Mutating a nanobody against the RNA polymerase alpha chain C-terminal domain

The target is the C-terminal domain of the RNA polymerase alpha chain: MDSFSQSNHFLLNLPITELSLSENFKLRSKLMGFFTLQDIIGTNQKDLHELEDYSEHWYFEFVDFLRRKDLLNLLG

The starting binder is a nanobody, numbered sequentially rather than by an antibody scheme: EVQLVESGGGVVQPGGSLRLSCAASGFIMSRVMMYWYRQAAGIERELIARIAPFGNTNYVDSVKGRFTISRDNSENTMYLQMNSLRAEDTGLYYCAKTRLLDDGLTVIDIWGQGTLVTVSS

Predicted structure:
Amino acid sequence: MDSFSQSNHFLLNLPITELSLSENFKLRSKLMGFFTLQDIIGTNQKDLHELEDYSEHWYFEFVDFLRRKDLLNLLG
Amino acid sequence: EVQLVESGGGVVQPGGSLRLSCAASGFIMSRVMMYWYRQAAGIERELIARIAPFGNTNYVDSVKGRFTISRDNSENTMYLQMNSLRAEDTGLYYCAKTRLLDDGLTVIDIWGQGTLVTVSS
């Protein structure tokens, strides 16, 4: 049981606009209809790649943010 | 060819209802954020409602509770149900989609031609 990992779970439900992520990430997330990181995590990978505003750079930044916050295990 | 075609505008009395349609071709509407704008005489176009790819909707305060945006993915068509219409709702109504450019700027990719809504007694 990792208490430090659980201490960062609150970030998943904050507005993405409040997080330390790039302005491009925040804008793309809004255009795809994502308000929180939990919204992204809960989206099927196939459906995610079909969105017009999806980019590999955006997804890399998302994954890197989760890694830096010790939340990467949530992607399975 | 990417196109948007609005329809359903007309003349209606205060308190009445209208349903606008926005038919899209050349792209899949459910894969992008879609918008309704309106323009009254002498005023710049204003955003009034939007619908996200997964169906989440947002409205400006002046129409919240009276207008409902929806989408039929099988018909690639978006709708705006307008109830309890007021004189100040008179204007030309447009649907639109945006595109994010490589440099991070958002632009309106395409507008429809507009459909006129007149609310008069």

All structures and binding effects described here are predicted by computation; none has been measured.

The first mutant is P53V, in the binder's CDR2, where the proline rests against target M32 and L51. It is predicted to bind more weakly than the starting design, which remains the incumbent. The valine mutant cannot be placed reliably on the target, so it has no contacts to inspect. Since valine is also small and nonpolar, the loss suggests that proline's ring shape or its restraint on the backbone matters.

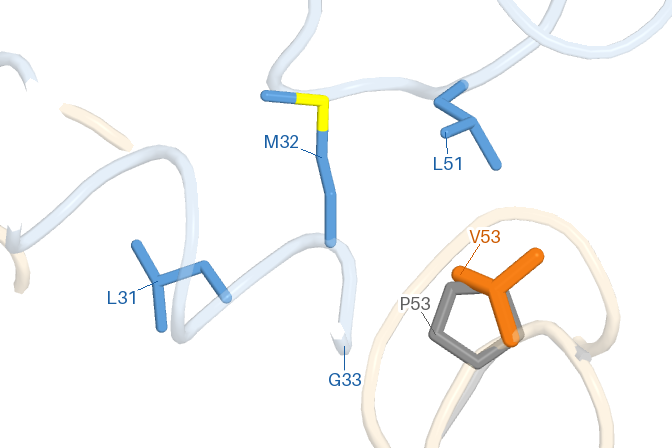
P53V laid onto the earlier design's pose, with the old side chain gray, the new one orange, and target L31, M32, G33 and L51 blue. In every panel, a dashed line is a polar contact in that particular model; some don't hold up in repeat predictions, and the text doesn't count them.

T98E changes a CDR3 threonine that only grazes target L31 and E52. Computed binding goes down, and the threonine stays. No dependable binding mode emerges, but a longer, negatively charged side chain would plausibly sit badly between a leucine and another glutamate.

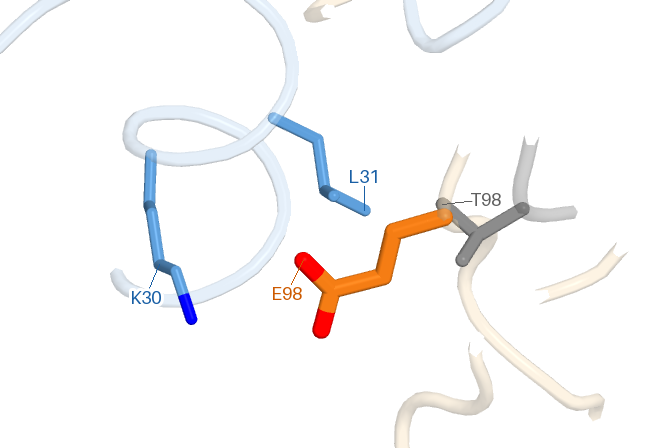
T98E on the binder, with target K30 and L31.

P53Q puts glutamine in place of the CDR2 proline that lies against target M32 and L51. The modelled interface deteriorates, and the mutation is dropped. The position of this binder is again uncertain. With both a branched nonpolar residue and a flexible polar one falling short, the simplest reading is that neither reproduces the compact, rigid proline.

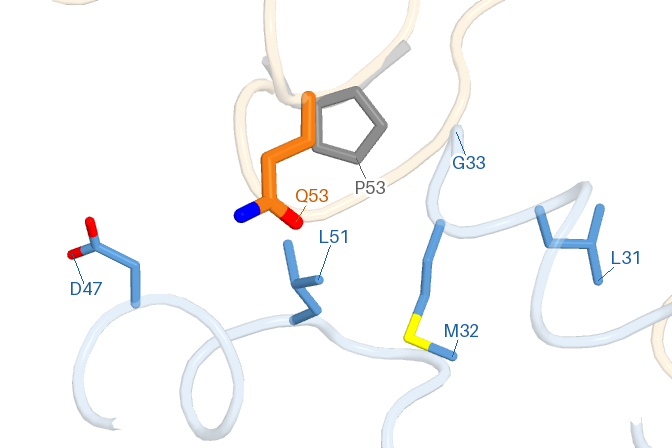
P53Q superimposed on the earlier design's pose, with target L31, M32, G33, D47 and L51.

In CDR1, R31Y replaces an arginine that leans on target E50 and makes a main-chain hydrogen bond to the backbone of target E52. The mutation is predicted to diminish binding and is not kept. It yields no trustworthy complex. Tyrosine could in principle make the same backbone bond, so the likelier cost is the loss of a flexible, positive side chain beside two target glutamates.

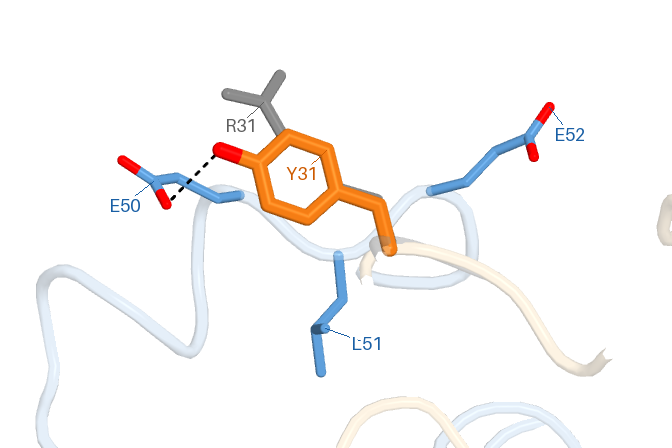
R31Y on the binder, beside target E50, L51 and E52.

K97G removes the side chain of a CDR3 lysine that forms a salt bridge with target E52. This mutant is predicted to bind more weakly, so the lysine is retained. Although the new arrangement is unresolved, glycine cannot make that salt bridge, and it may also loosen the base of the loop.

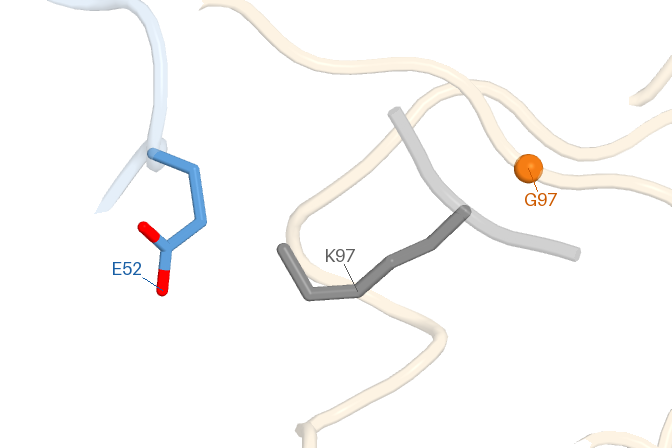
K97G on the binder, with target E52.

Next is Y35P, at the end of CDR1, where the tyrosine makes only glancing contact with target L31. The modelled interface deteriorates and the incumbent stands. The mutant finds no convincing placement. So light a contact hardly explains the result; more probably proline, which lacks a backbone amide hydrogen, disturbs the strand supporting the loop.

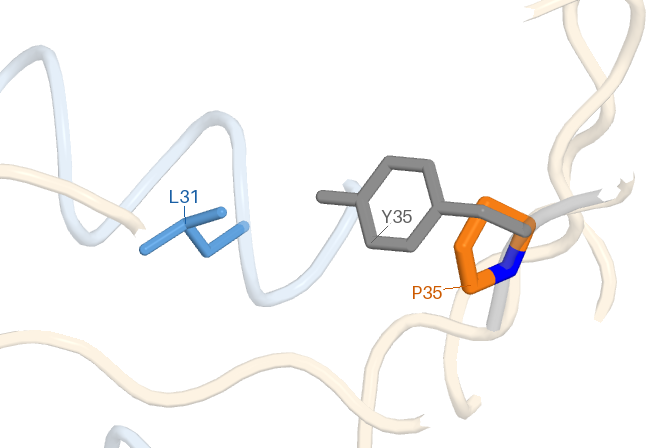
Y35P on the binder, with target L31.

F54E exchanges a CDR2 phenylalanine, nestled against target F34, T43 and L51, for glutamate. Computed binding goes down, and the phenylalanine stays. The model is too uncertain to assign new contacts. This part of the target is largely nonpolar, and a carboxylate would presumably pay to shed its water there while replacing little of the ring's packing.

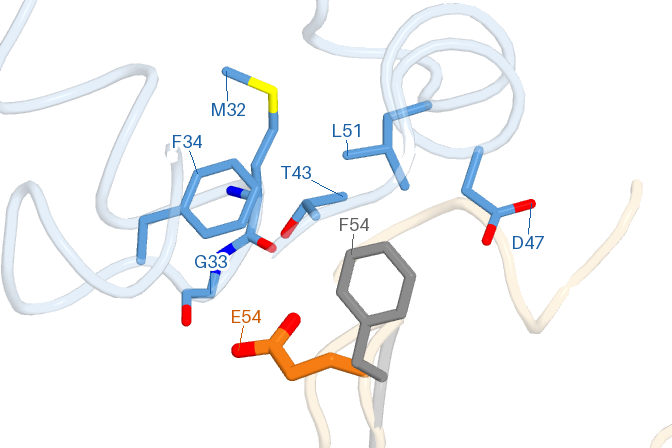
F54E laid onto the earlier design's pose, with target M32, G33, F34, T43, D47 and L51.

M33L swaps one hydrophobic residue for another in CDR1, where the methionine touches target L31. The swap is predicted to diminish binding and is set aside. There is no reliable geometry to explain why. Leucine is shorter and branched, so it may fit less easily into the space the pliable methionine occupies in this design.

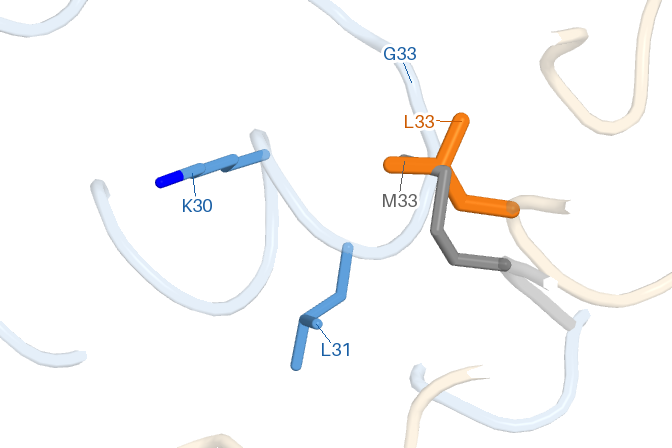
M33L on the binder, with target K30, L31 and G33.

K97R puts arginine in place of the CDR3 lysine that pairs with target E52. The mutant is predicted to bind more weakly, leaving the starting design as the incumbent. Whether arginine reaches the glutamate is unknown, because the complex is poorly defined. Taken with K97G, this suggests that positive charge alone is insufficient and that lysine's reach or smaller head group also counts.

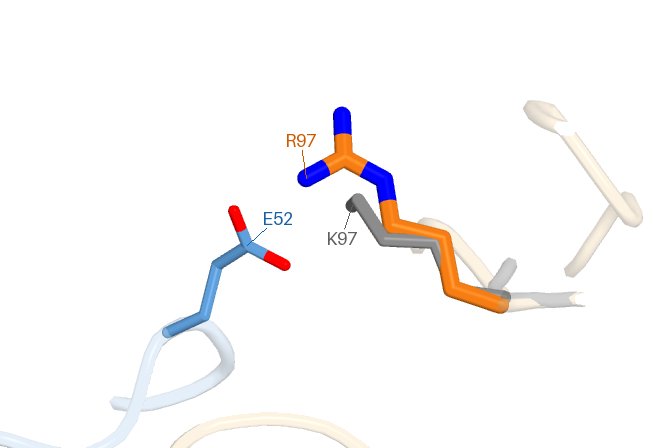
K97R overlaid on the earlier design's pose, with target E52.

M29L alters a CDR1 methionine that has no persistent contact with the target. The modelled interface improves, and this mutant becomes the incumbent. The leucine also stays clear of the target, but contacts shift elsewhere. Binder M33 gains a backbone-to-backbone hydrogen bond with target L31 and packs against target G33. Binder T98 now settles against target L31, while binder L100 lets go of it, and binder R50 is no longer close to the like charge of target K30. Leucine probably acts indirectly, adjusting how CDR1 sits and thereby how the whole nanobody meets the target.

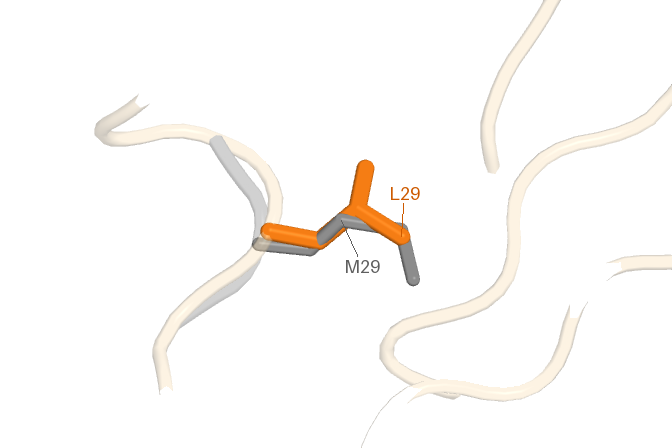
M29L on the binder, with no target residue close enough to be drawn.

With M29L carried forward, N58D introduces a negative charge at a CDR2 asparagine that holds no steady contact with the target. Computed binding goes down sharply, and the mutation is discarded. No credible bound arrangement remains, and the contacts do not explain so large an effect. Aspartate may upset local hydrogen bonding in the binder or add unwelcome charge facing an acidic target.

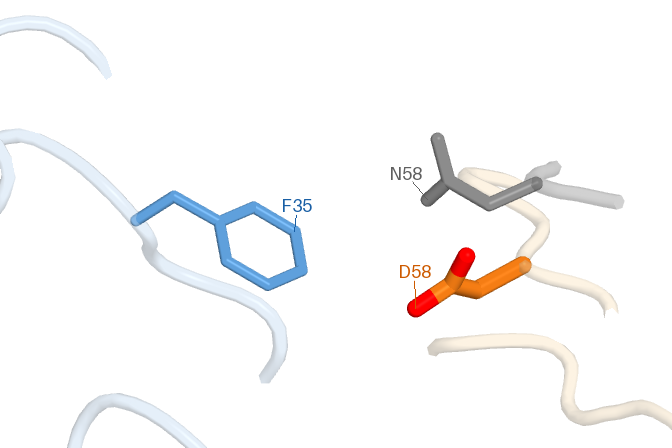
N58D on the binder, with target F35.

V32D places aspartate at a CDR1 valine that lies against target E52. This mutant is predicted to bind far more weakly than the incumbent, so the valine stays. Its contacts cannot be read with any confidence. Repulsion is a reasonable guess, since the new carboxylate would sit beside the very glutamate that binder R31 and K97 engage.

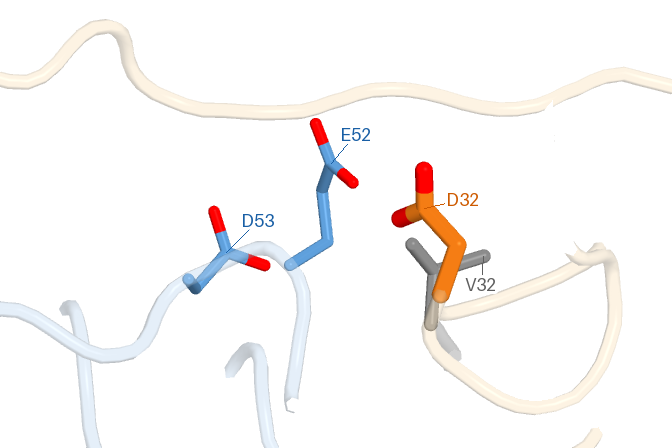
V32D on the binder, with target E52 and D53.

R31Y is now made on the M29L background, where the arginine still contacts target E50 and shares a backbone hydrogen bond with target E52. The modelled interface deteriorates markedly, and the arginine is kept. As before, the tyrosine mutant has no well-defined position on the target. A loss on both backgrounds strengthens the inference that this acidic stretch favors arginine over a neutral aromatic ring.

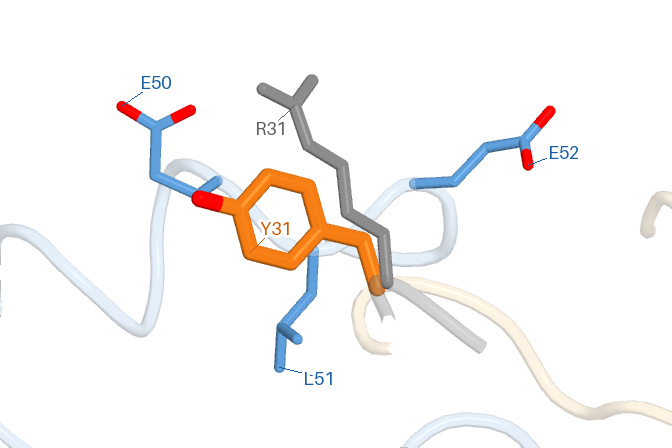
R31Y on the M29L background, with target E50, L51 and E52.

F54V substitutes valine for the CDR2 phenylalanine, which in the incumbent touches target F34, T43, D47 and L51. The mutation is predicted to diminish binding greatly and is not carried forward. The model offers no firm placement for it. Valine is nonpolar but probably too short to span these residues, so together with F54E it points to a need for a large hydrophobic surface, perhaps specifically a ring.

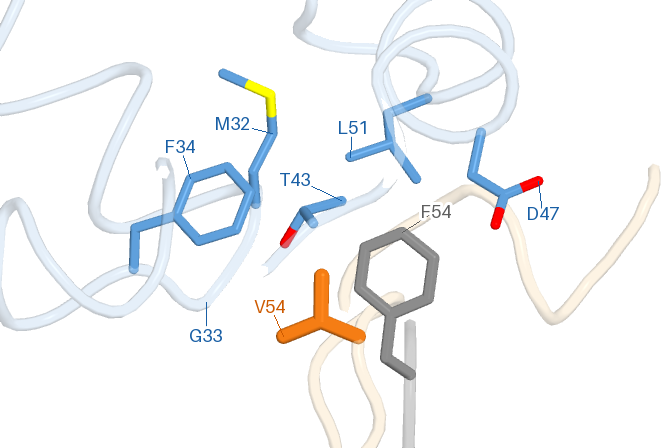
F54V on the binder, with target M32, G33, F34, T43, D47 and L51.

D109F turns an aspartate near the end of CDR3, with no lasting target contact, into phenylalanine. The mutant is predicted to bind more tightly and takes over as the incumbent, carrying both M29L and D109F. The phenylalanine makes no stable contact with the target either, and binder M33 loses its backbone hydrogen bond to target L31 along with its packing against target L31 and G33. The contacts therefore do not account for the gain. Removing a negative charge may help against an acidic target, or the ring may reposition CDR3, but this one substitution cannot separate those ideas.

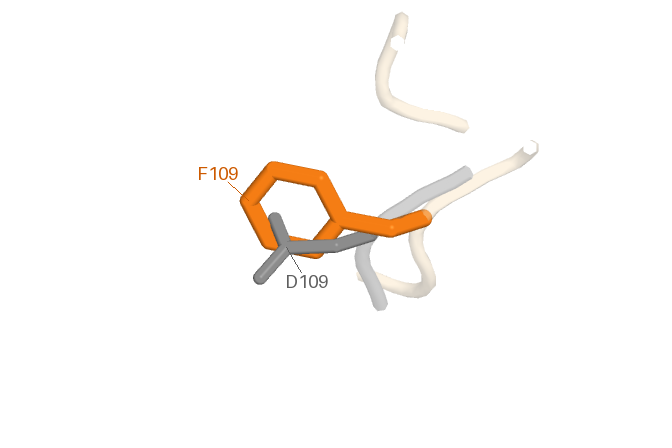
D109F on the binder, with no target residue near enough to show.

On that double mutant, F27N replaces a CDR1 phenylalanine that just brushes target E52. Computed binding is essentially unchanged, and the incumbent keeps its phenylalanine. The asparagine has no regular partner on the target. Nearby, binder R31 trades its packing against target E50 for a hydrogen bond to that residue's backbone and packing against target E52. The ring seems to contribute little directly, or the rearrangement makes up for its loss.

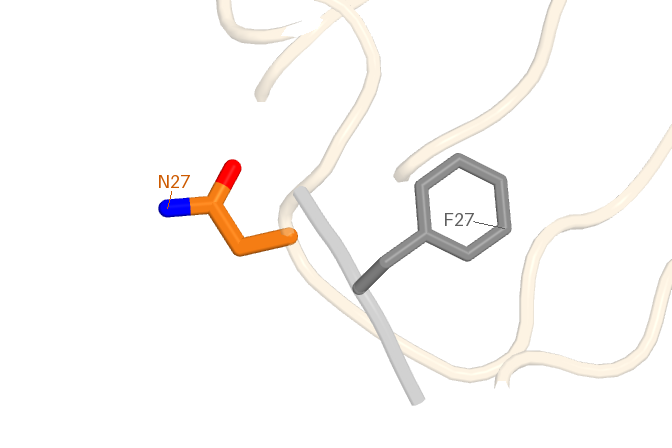
F27N with the old binder laid onto the new pose and no target residue close enough to be drawn.

N56G strips the side chain from a CDR2 asparagine that does not consistently touch the target. The modelled interface holds about level, so the incumbent is retained. Glycine likewise makes no sustained contact, which suggests that this side chain matters little to the interface despite its closeness in sequence to binder P53 and F54.

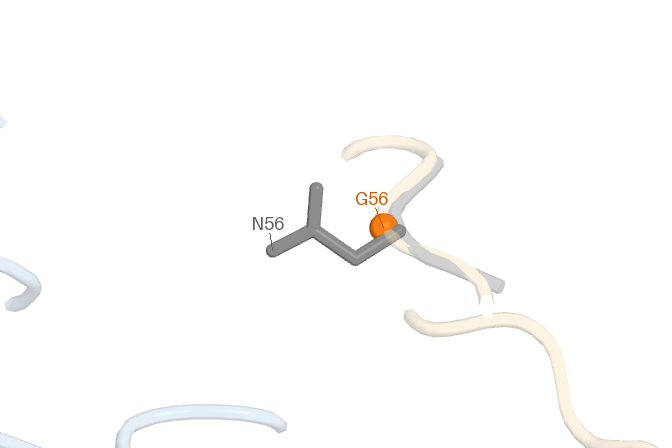
N56G on the binder, with no target residue within drawing range.

The best design overall carries M29L and D109F, and is predicted to bind far more tightly than the starting nanobody: EVQLVESGGGVVQPGGSLRLSCAASGFILSRVMMYWYRQAAGIERELIARIAPFGNTNYVDSVKGRFTISRDNSENTMYLQMNSLRAEDTGLYYCAKTRLLDDGLTVIFIWGQGTLVTVSS

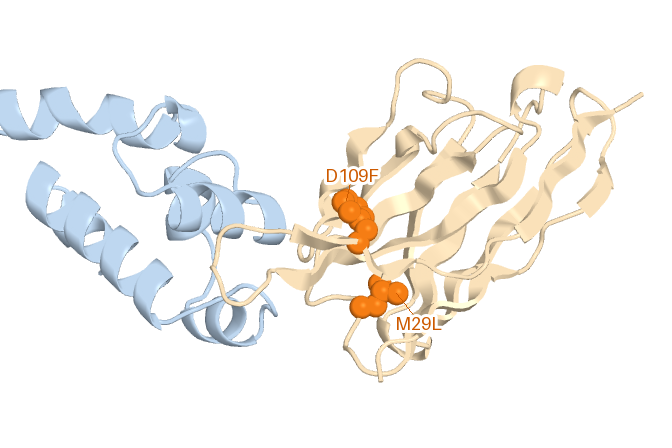
The whole final complex, with the target pale blue, the binder pale orange, and the side chains changed by M29L and D109F as orange spheres.

The final interface is modelled with moderate confidence, and within that limit the predictions favor a binder that meets the target's acidic E50 and E52 with positive side chains. Binder R31 forms a salt bridge with target E50 and a backbone hydrogen bond with target E52, while binder K97 pairs with target E52 and binder V32 packs against it. Arginine is preferred to tyrosine at 31, lysine to either arginine or glycine at 97, and nonpolar valine to aspartate at 32.

Beside these charges, the predictions favor closely fitted nonpolar packing: the binder's compact P53 against target M32 and L51, and its large aromatic F54 across target F34, T43, D47 and L51. CDR3 covers the neighbouring target helix, with binder T98 on target L31, binder L100 on target L27 and R28, binder L105 on target E23 and binder V107 on target L27, plus a hydrogen bond from the backbone of binder G104 to target N24. These binder residues are all uncharged and mostly nonpolar, though among them only position 98 is tested by mutation.

The changes to avoid, by these predictions, are new acidic residues at binder positions 32, 54, 58 and 98, proline at 35, and even mild-looking swaps such as P53V, F54V, K97R and, on the starting background, M33L. Positions 27 and 56 tolerate the substitutions tried. Both computed gains come from hydrophobic residues with no steady target contact, leucine at 29 and phenylalanine at 109, so the predictions favor preserving the side chains that carry the interface and tuning the loop positions around them.